Engineer: The target is restriction endonuclease subunit S from an unclassified Olsenella, possibly just one domain of it: MKIEDICTRICSGGTPKSGKAEYYENGTIPWLNTKEINFNRIQATETFITEEGLNNSSAKWIKPHAVIVAMYGATAGRVAVAETPLTTNQACCNLEVDETIADYRYIYYWGWYRFSVPFSLGCKG

The starting design is a 74-residue minibinder: MKSLYLIIRMPGFEVEFDFEFDEKGNPNVRYRRKPSKAKGPELEIKESEELSLKELKKAFDIIDKVIEEVKKEA

Predicted starting complex, target first:
């Protein structure tokens, strides 16, 4: 069974333009960066974006229990779970598991082993 | 009888789980923990056959509780 067959959605996130303060200042929308992904459960993020930032980027809301994989750079292959609704930058691959057919924790723990090898999840924004 | 064998290793600790499931899908678990020299997370997993969603959920509920307790002691 392929991972795409047990997910309701597989998607990347987005990064609102960093030069526009209105996308970040006083933001209340959690926005995850790959540096926060380290085989953990994400209860909160260090950075927030605004509704304007969300609406003017490829960032999108990700459901609780999504399995989040860092795709690029020094953190590539690290895995986390969303414990609360959140958004992510474009370097995160977000696996929203269909919990009616699979347990997301199996995918999360399996990812500790599997995602340390060549990455082929097909996650495009 | 279905079974699930799982070893979770983290820096500092390792937990080995041995699950056996009855015909109703209820798990009987044995586990043990020991110190770990692993530098990062490692996993071993074997299933005797494909587990049902019900069996997986029950097993991971137990695994989550044990891992959380072991992390508190670290």
């Amino acid at each position: 069974m392929k991972i795409e067959d047990i997910c309701t959605r597989i998607c990347s996130g987005g990064t609102p333009k960093s030069g526009k303060a209105e996308y970040y200042e006083n933001g209340t929308i959690p926005w995850l960066n790959t540096k926060e992904i380290n085989f953990n459960r994400i209860q909160a993020t260090e950075t927030f974006i605004t509704e304007e930032g969300l609406n003017n980027s490829s960032a999108k809301w990700i459901k609780p229990h999504a399995v989040i994989v860092a795709m690029y750079g020094a953190t590539a292959g690290r895995v986390a779970v969303a414990e609360t609704p959140l958004t992510t930058n474009q370097a995160c691959c977000n696996l929203e598991v269909d919990e009616t057919i699979a347990d997301y924790r199996y995918i999360y723990y399996w990812g500790w082993y599997r995602f340390s090898v060549p990455f082929s999840l097909g996650c495009k924004g | 009888m279905k079974s699930l064998y799982l070893i979770i290793r983290m820096p500092g600790f390792e937990v080995e789980f041995d699950f056996e499931f009855d015909e109703k899908g209820n798990p009987n678990v044995r586990y043990r923990r020991k110190p770990s020299k692993a530098k990062g997370p490692e996993l071993e997993i074997k299933e005797s056959e494909e587990l049902s969603l019900k069996e997986l959920k029950k097993a991971f509920d137990i695994i989550d509780k044990v891992i959380e307790e072991v992390k508190k002691e670290a």

How does it sit?

Analyst: All structures and binding effects here are computed predictions, not laboratory measurements. The binder lays a helix and a sheet against an aromatic target helix. From the binder's sheet, Ile8 and Met10 meet target Trp112, Leu43 meets Tyr113, and Glu47 hydrogen-bonds to Tyr106. On the binder's helix, Phe60 rests against target Arg105, Tyr106 and Tyr109. Binder Asp61 and Asp64 form salt bridges with target Arg105, and Asp64 also pairs with target Arg41. This design is our first template, the running best on which each mutant is built.

Engineer: What do the binder replacements Glu47→Asp/Phe60→Ala/Asp61→Lys do?

Analyst: The mutant scores below the template and has no reliable pose. The old contacts suggest why: it shortens the partner of target Tyr106, removes a central ring and puts a positive charge near target Arg105. Their effects cannot be separated.

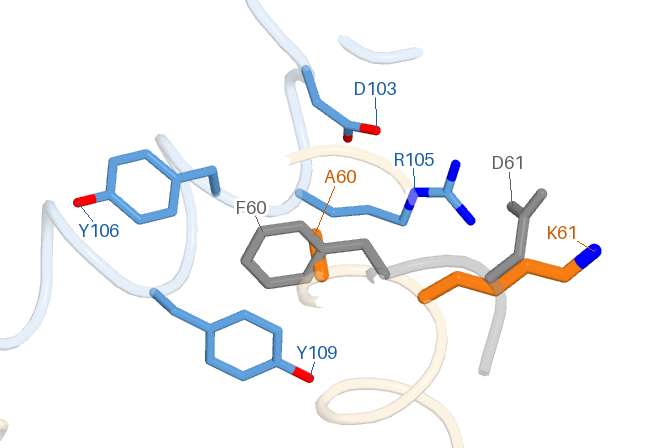
Phe60→Ala/Asp61→Lys, with old side chains gray, new ones orange, and target Asp103, Arg105, Tyr106 and Tyr109 blue. In every panel, a dashed line is a polar contact in that particular model; the text follows the consensus of the predictions, so the two can differ.

Engineer: And Leu6→Phe/Leu43→Val/Ile67→Val?

Analyst: That is predicted to be highly advantageous, and it becomes the template. All three new side chains settle against target Tyr109, which the old ones grazed at most, and Val43 keeps target Tyr113. Binder Leu56 also reaches target Tyr106. Enclosing Tyr109 in nonpolar side chains probably drives the gain, though no single replacement can take the credit.

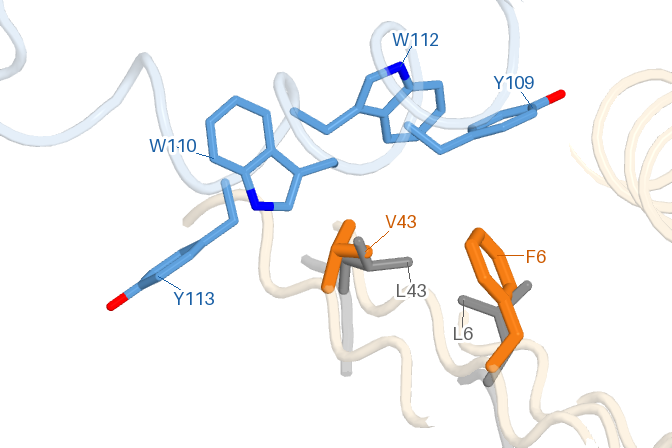
Leu43→Val/Leu6→Phe beside target Tyr109, Trp110, Trp112 and Tyr113.

Engineer: How about Glu47→Phe/Asp61→Ile/Val67→Trp?

Analyst: It is predicted to be severely damaging. Trp67 spans target Tyr109 and Trp112, but Phe47 cannot hydrogen-bond to target Tyr106, and Ile61 merely leans on Arg105 where there was a salt bridge. Extra nonpolar surface apparently fails to replace those polar pairings.

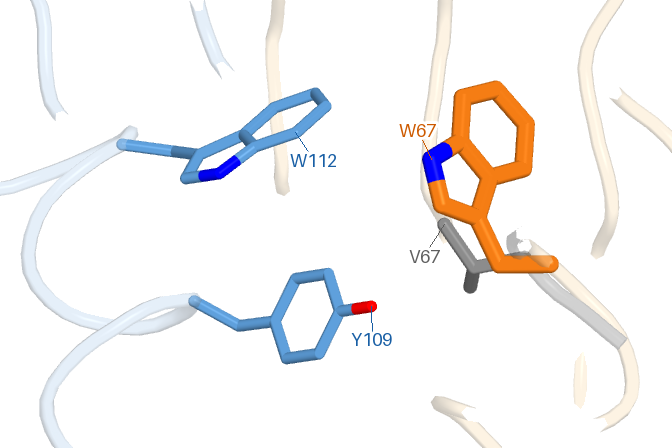
Val67→Trp with target Tyr109 and Trp112.

Engineer: What happens with Val43→Ile/Glu47→Ile/Ile63→Phe?

Analyst: This scores far below the template, and its placement is uncertain. Ile47 has no polar group for target Tyr106, and the larger side chains at 43 and 63 might crowd target Tyr109, but that is inference from the template alone.

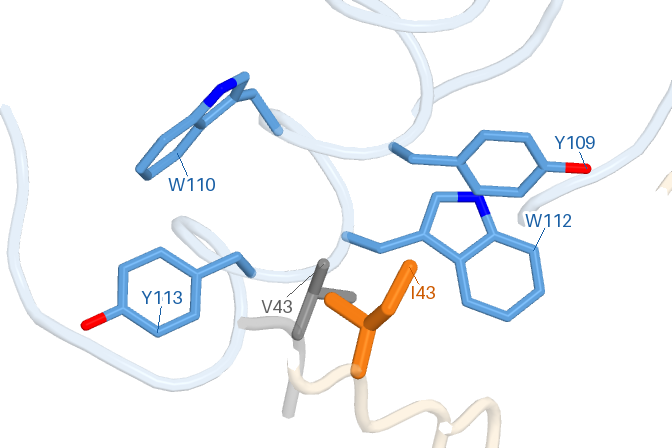
Val43→Ile near target Tyr109, Trp110, Trp112 and Tyr113.

Engineer: And Glu47→Ala/Val67→Ile?

Analyst: The pair is predicted to be strongly deleterious, again without a dependable pose. Alanine cannot make the hydrogen bond to target Tyr106, while isoleucine adds a methyl group near target Tyr109. This mutant alone cannot say which matters.

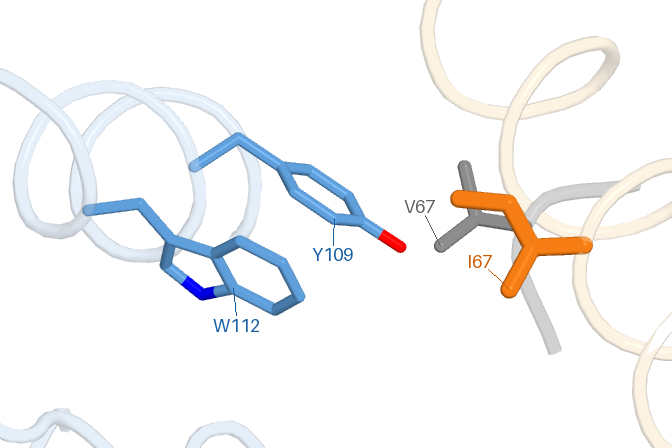
Val67→Ile beside target Tyr109 and Trp112.

Engineer: What about Glu50→Pro/Leu56→Gln?

Analyst: It scores above the template, and both replacements are carried forward. Like leucine, Gln56 lies against target Tyr106, but it also contacts target Asp103 and hydrogen-bonds to its backbone, although binder Lys57 loses a backbone bond to Arg105. Glutamine seems suited to this partly polar edge. Pro50 makes no lasting target contact, but may stiffen its loop.

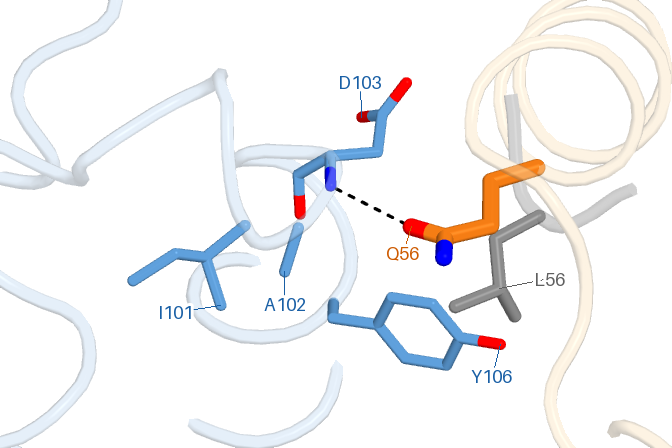
Leu56→Gln with target Ile101, Ala102, Asp103 and Tyr106.

Engineer: How does Glu47→Arg/Leu53→Asn fare?

Analyst: It is predicted to be damaging. Arg47 only brushes target Tyr106, and Asn53 gives up leucine's contacts with target Thr100 and Ala102. Binder Gln56 also loses its hydrogen bond, so this whole end of the interface appears to loosen.

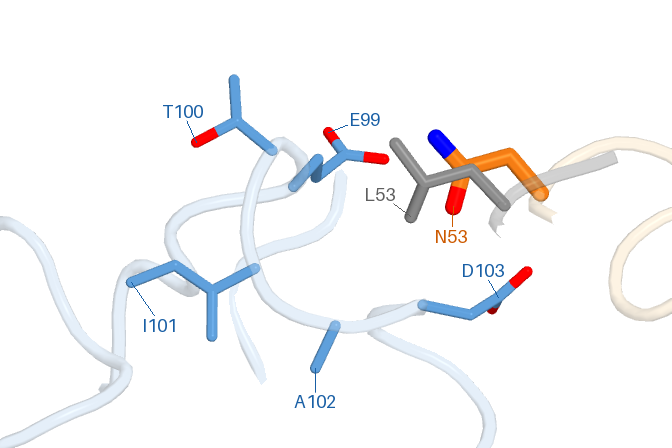
Leu53→Asn beside the target loop from Glu99 to Asp103.

Engineer: And Ile7→Tyr/Ile8→Val/Arg9→Lys, on the first strand?

Analyst: These are predicted to be beneficial, and all three join the template. Positions 7 and 9 have no stable target contact before or after. Val8 keeps target Trp112 but leaves Tyr109, while binder Phe13 arrives at Trp112. The smaller valine may let the sheet settle differently, though the contacts explain the gain only partly.

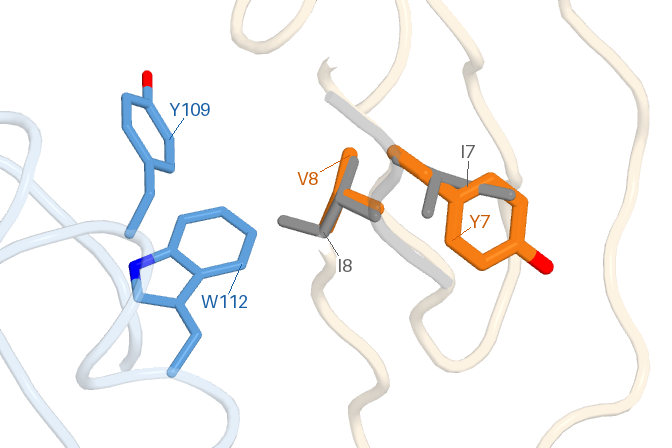
Ile8→Val/Ile7→Tyr with target Tyr109 and Trp112.

Engineer: What does Pro41→Tyr/Asp64→Ala/Val67→Tyr do?

Analyst: It scores far below the template and cannot be placed with confidence. Ala64 can form neither the salt bridges to target Arg41 and Arg105 nor the hydrogen bond to Tyr109. The tyrosines may also be too bulky where proline and valine met target Trp112.

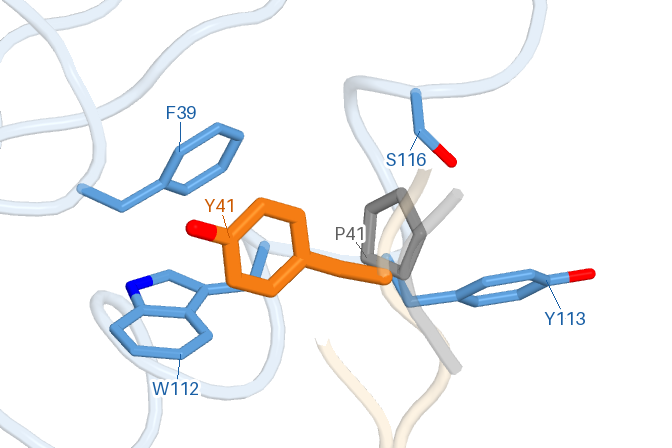
Pro41→Tyr laid onto the template's pose, with target Phe39, Trp112, Tyr113 and Ser116.

Engineer: And Phe13→Glu/Leu53→Val/Phe60→Asn?

Analyst: That combination is predicted to be highly deleterious. Phe60 spans target Asp103, Arg105, Tyr106 and Tyr109, whereas asparagine keeps only Arg105. Glu13 leaves target Trp112, and Val53 hardly reaches the target loop. Losing nonpolar burial at three sites is the likely cost.

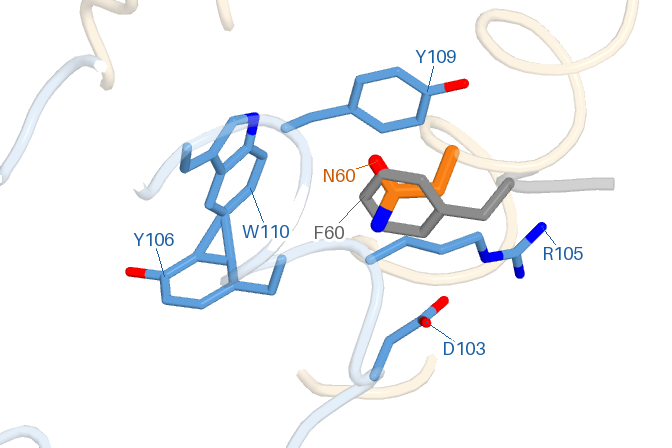
Phe60→Asn among target Asp103, Arg105, Tyr106, Tyr109 and Trp110.

Engineer: What of Gln56→Ser/Val67→Ile?

Analyst: It is predicted to be neutral, so the template stays. Ile67 keeps valine's contacts with target Tyr109 and Trp112, while Ser56 loses the bond to target Asp103. That bond therefore looks dispensable. With isoleucine tolerated here, Glu47→Ala also becomes the likelier culprit in the earlier pair, although the template differed.

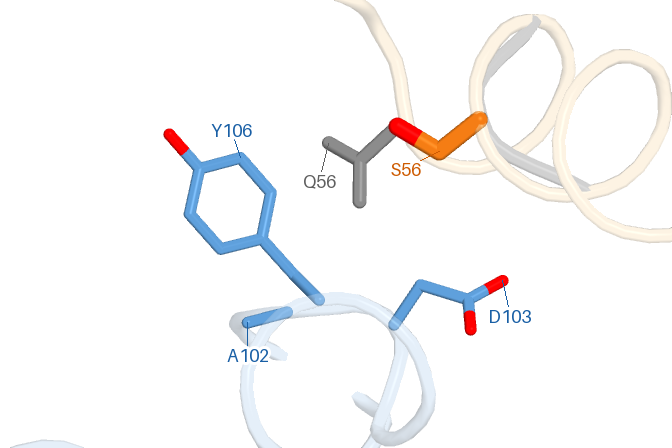
Gln56→Ser with target Ala102, Asp103 and Tyr106.

Engineer: How about Met10→Ile/Gln56→His/Val67→Tyr?

Analyst: This mutant scores far below the template. Ile10 keeps target Trp112 but misses Phe39, His56 retains only target Tyr106, and Tyr67 loses valine's contacts altogether. The hydrogen bond from binder Glu47 disappears too. Perhaps the new shapes fit poorly enough to shift their neighbours.

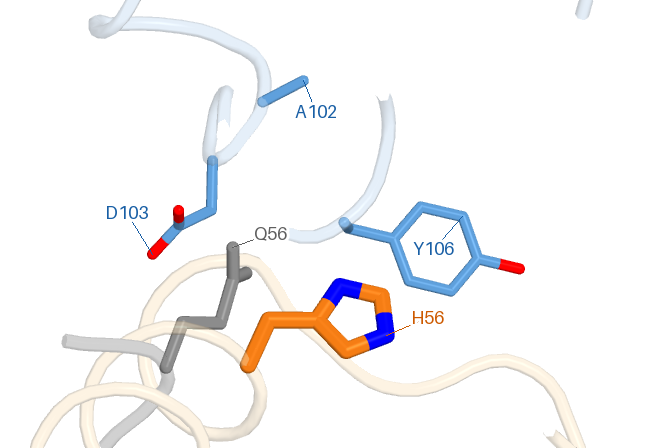
Gln56→His beside target Ala102, Asp103 and Tyr106.

Engineer: And Val43→Ile/Glu47→Leu?

Analyst: Together they are predicted to be deleterious. Ile43 keeps target Tyr109 and Tyr113 and adds Trp112, but Leu47 scarcely meets target Tyr106 and cannot hydrogen-bond to it. The missing glutamate is the more plausible cause, though it is not isolated.

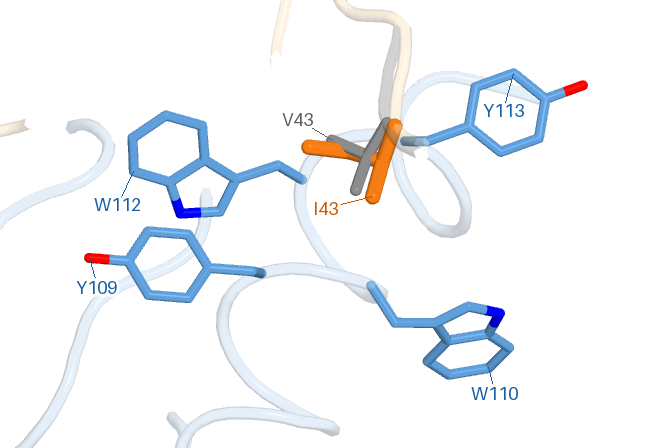
Val43→Ile among target Tyr109, Trp110, Trp112 and Tyr113.

Engineer: What comes of Phe13→Met/Lys57→Asp?

Analyst: It scores below the template. Lys57 only skims the target, whereas Asp57 gains a salt bridge and a backbone hydrogen bond with target Arg105. However, it also approaches the negative target Asp103, and Met13 loses the ring's contact with target Trp112. Repulsion and lost packing may outweigh the new bonds.

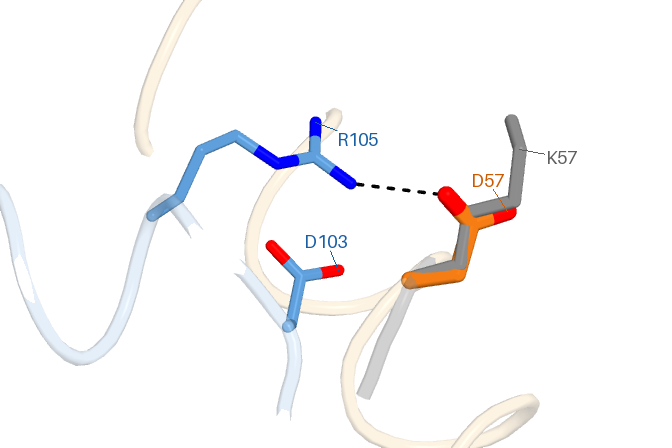
Lys57→Asp with target Asp103 and Arg105.

Engineer: And Lys57→Asn/Asp61→Glu/Ile63→Tyr?

Analyst: They are predicted to be very damaging. Asn57 stays marginal and Tyr63 adds a hydrogen bond to target Tyr109, but Glu61 loses the salt bridge to target Arg105 despite keeping its charge. Binder Met10 and Phe13 also slip off target Phe39 and Trp112, respectively. Side-chain length and bulk seem to matter along this helix.

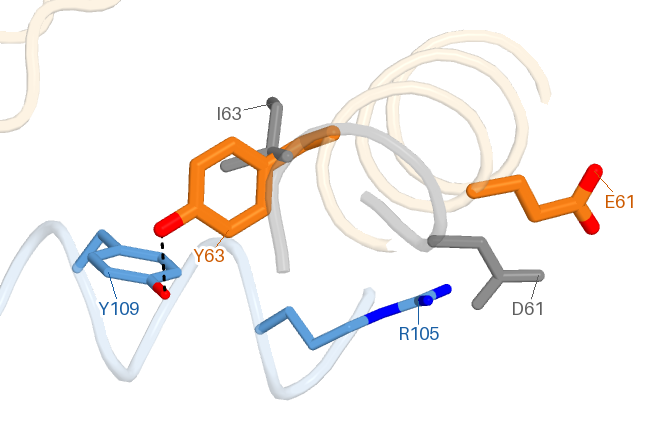
Ile63→Tyr/Asp61→Glu beside target Arg105 and Tyr109.

Engineer: How does Val43→Ser/Glu47→Ala/Gln56→Met compare?

Analyst: It scores far below the template. Ser43 trades valine's packing for contact with target Trp110 and a backbone hydrogen bond to Tyr113. Ala47 and Met56 lose the bonds to target Tyr106 and Asp103. Binder Val8, Met10 and Phe13 all leave target Trp112, suggesting that the sheet shifts.

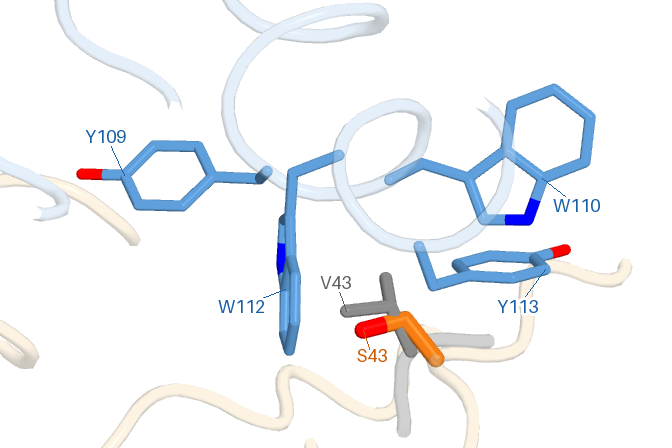
Val43→Ser with target Tyr109, Trp110, Trp112 and Tyr113.

Engineer: What about Met10→Leu/Phe13→Tyr?

Analyst: This is predicted to be strongly deleterious, conservative as it looks. Leu10 holds target Trp112 but not Phe39, and Tyr13 comes away from Trp112. Branched leucine may lack methionine's reach, and the added hydroxyl may be awkward to bury.

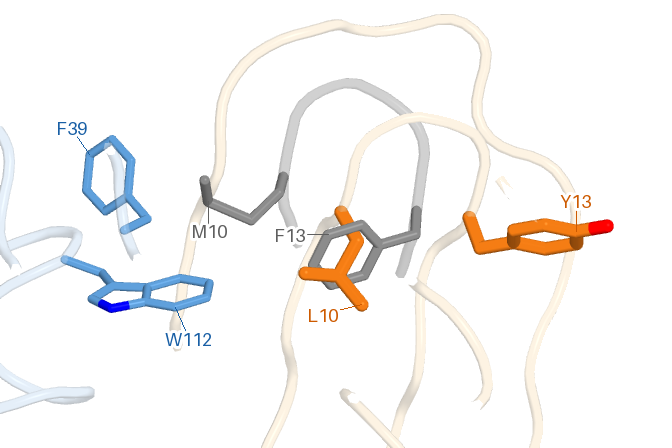
Met10→Leu/Phe13→Tyr near target Phe39 and Trp112.

Engineer: And Met10→Leu/Leu53→Met?

Analyst: It too scores far below the template. Leu10 again misses target Phe39, Met53 keeps target Ala102 but loses Thr100, and binder Phe13 leaves Trp112. Every mutant replacing Met10 fares badly, which points to that position, although each carries other replacements.

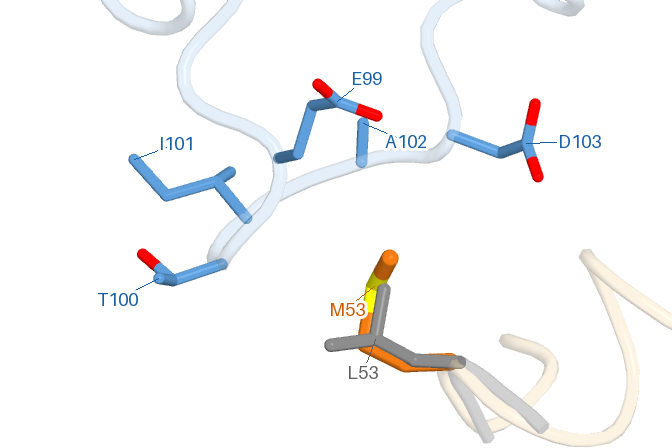
Leu53→Met beside the target loop from Glu99 to Asp103.

Engineer: Which design is best overall?

Analyst: The one combining Leu6→Phe/Leu43→Val/Ile67→Val, Glu50→Pro/Leu56→Gln and Ile7→Tyr/Ile8→Val/Arg9→Lys. It scores far above the start, with a confidently predicted interface. Its sequence is: MKSLYFYVKMPGFEVEFDFEFDEKGNPNVRYRRKPSKAKGPEVEIKESEPLSLKEQKKAFDIIDKVVEEVKKEA

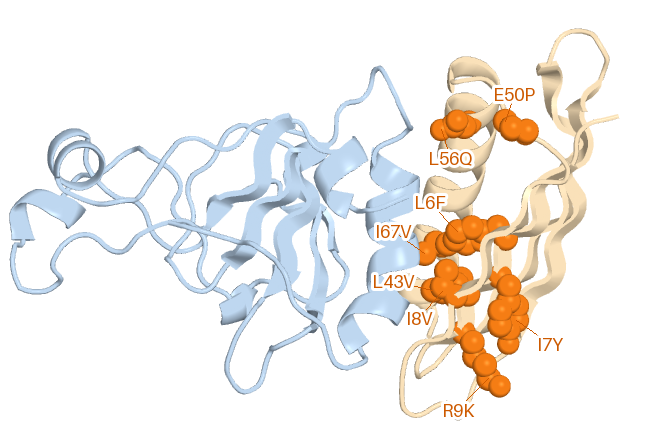
The whole final complex, with the target pale blue, the binder pale orange and side chains that differ from the start as orange spheres.

Engineer: So what does this target want from a binder?

Analyst: The predictions favor a close nonpolar fit around its aromatic helix. Binder Phe6, Val43, Phe60, Ile63 and Val67 surround target Tyr109. Binder Val8, Met10, Phe13 and Pro41 cover target Trp112, with the flexible methionine also reaching Phe39, and binder Leu53 rests on the target loop.

They also favor well-placed polar partners: binder Glu47 for target Tyr106, and the short acids Asp61 and Asp64 for target Arg105, with Asp64 also serving Arg41. Glutamine suits binder position 56, though serine appears tolerated.

Because the replacements come in groups, the cautions are inferences. On the binder, the predictions argue against replacing Glu47, disturbing those aspartates, branching at 10, changing the phenylalanines at 13 or 60, putting large rings at 63 or 67, and placing an acid at 57 beside target Asp103.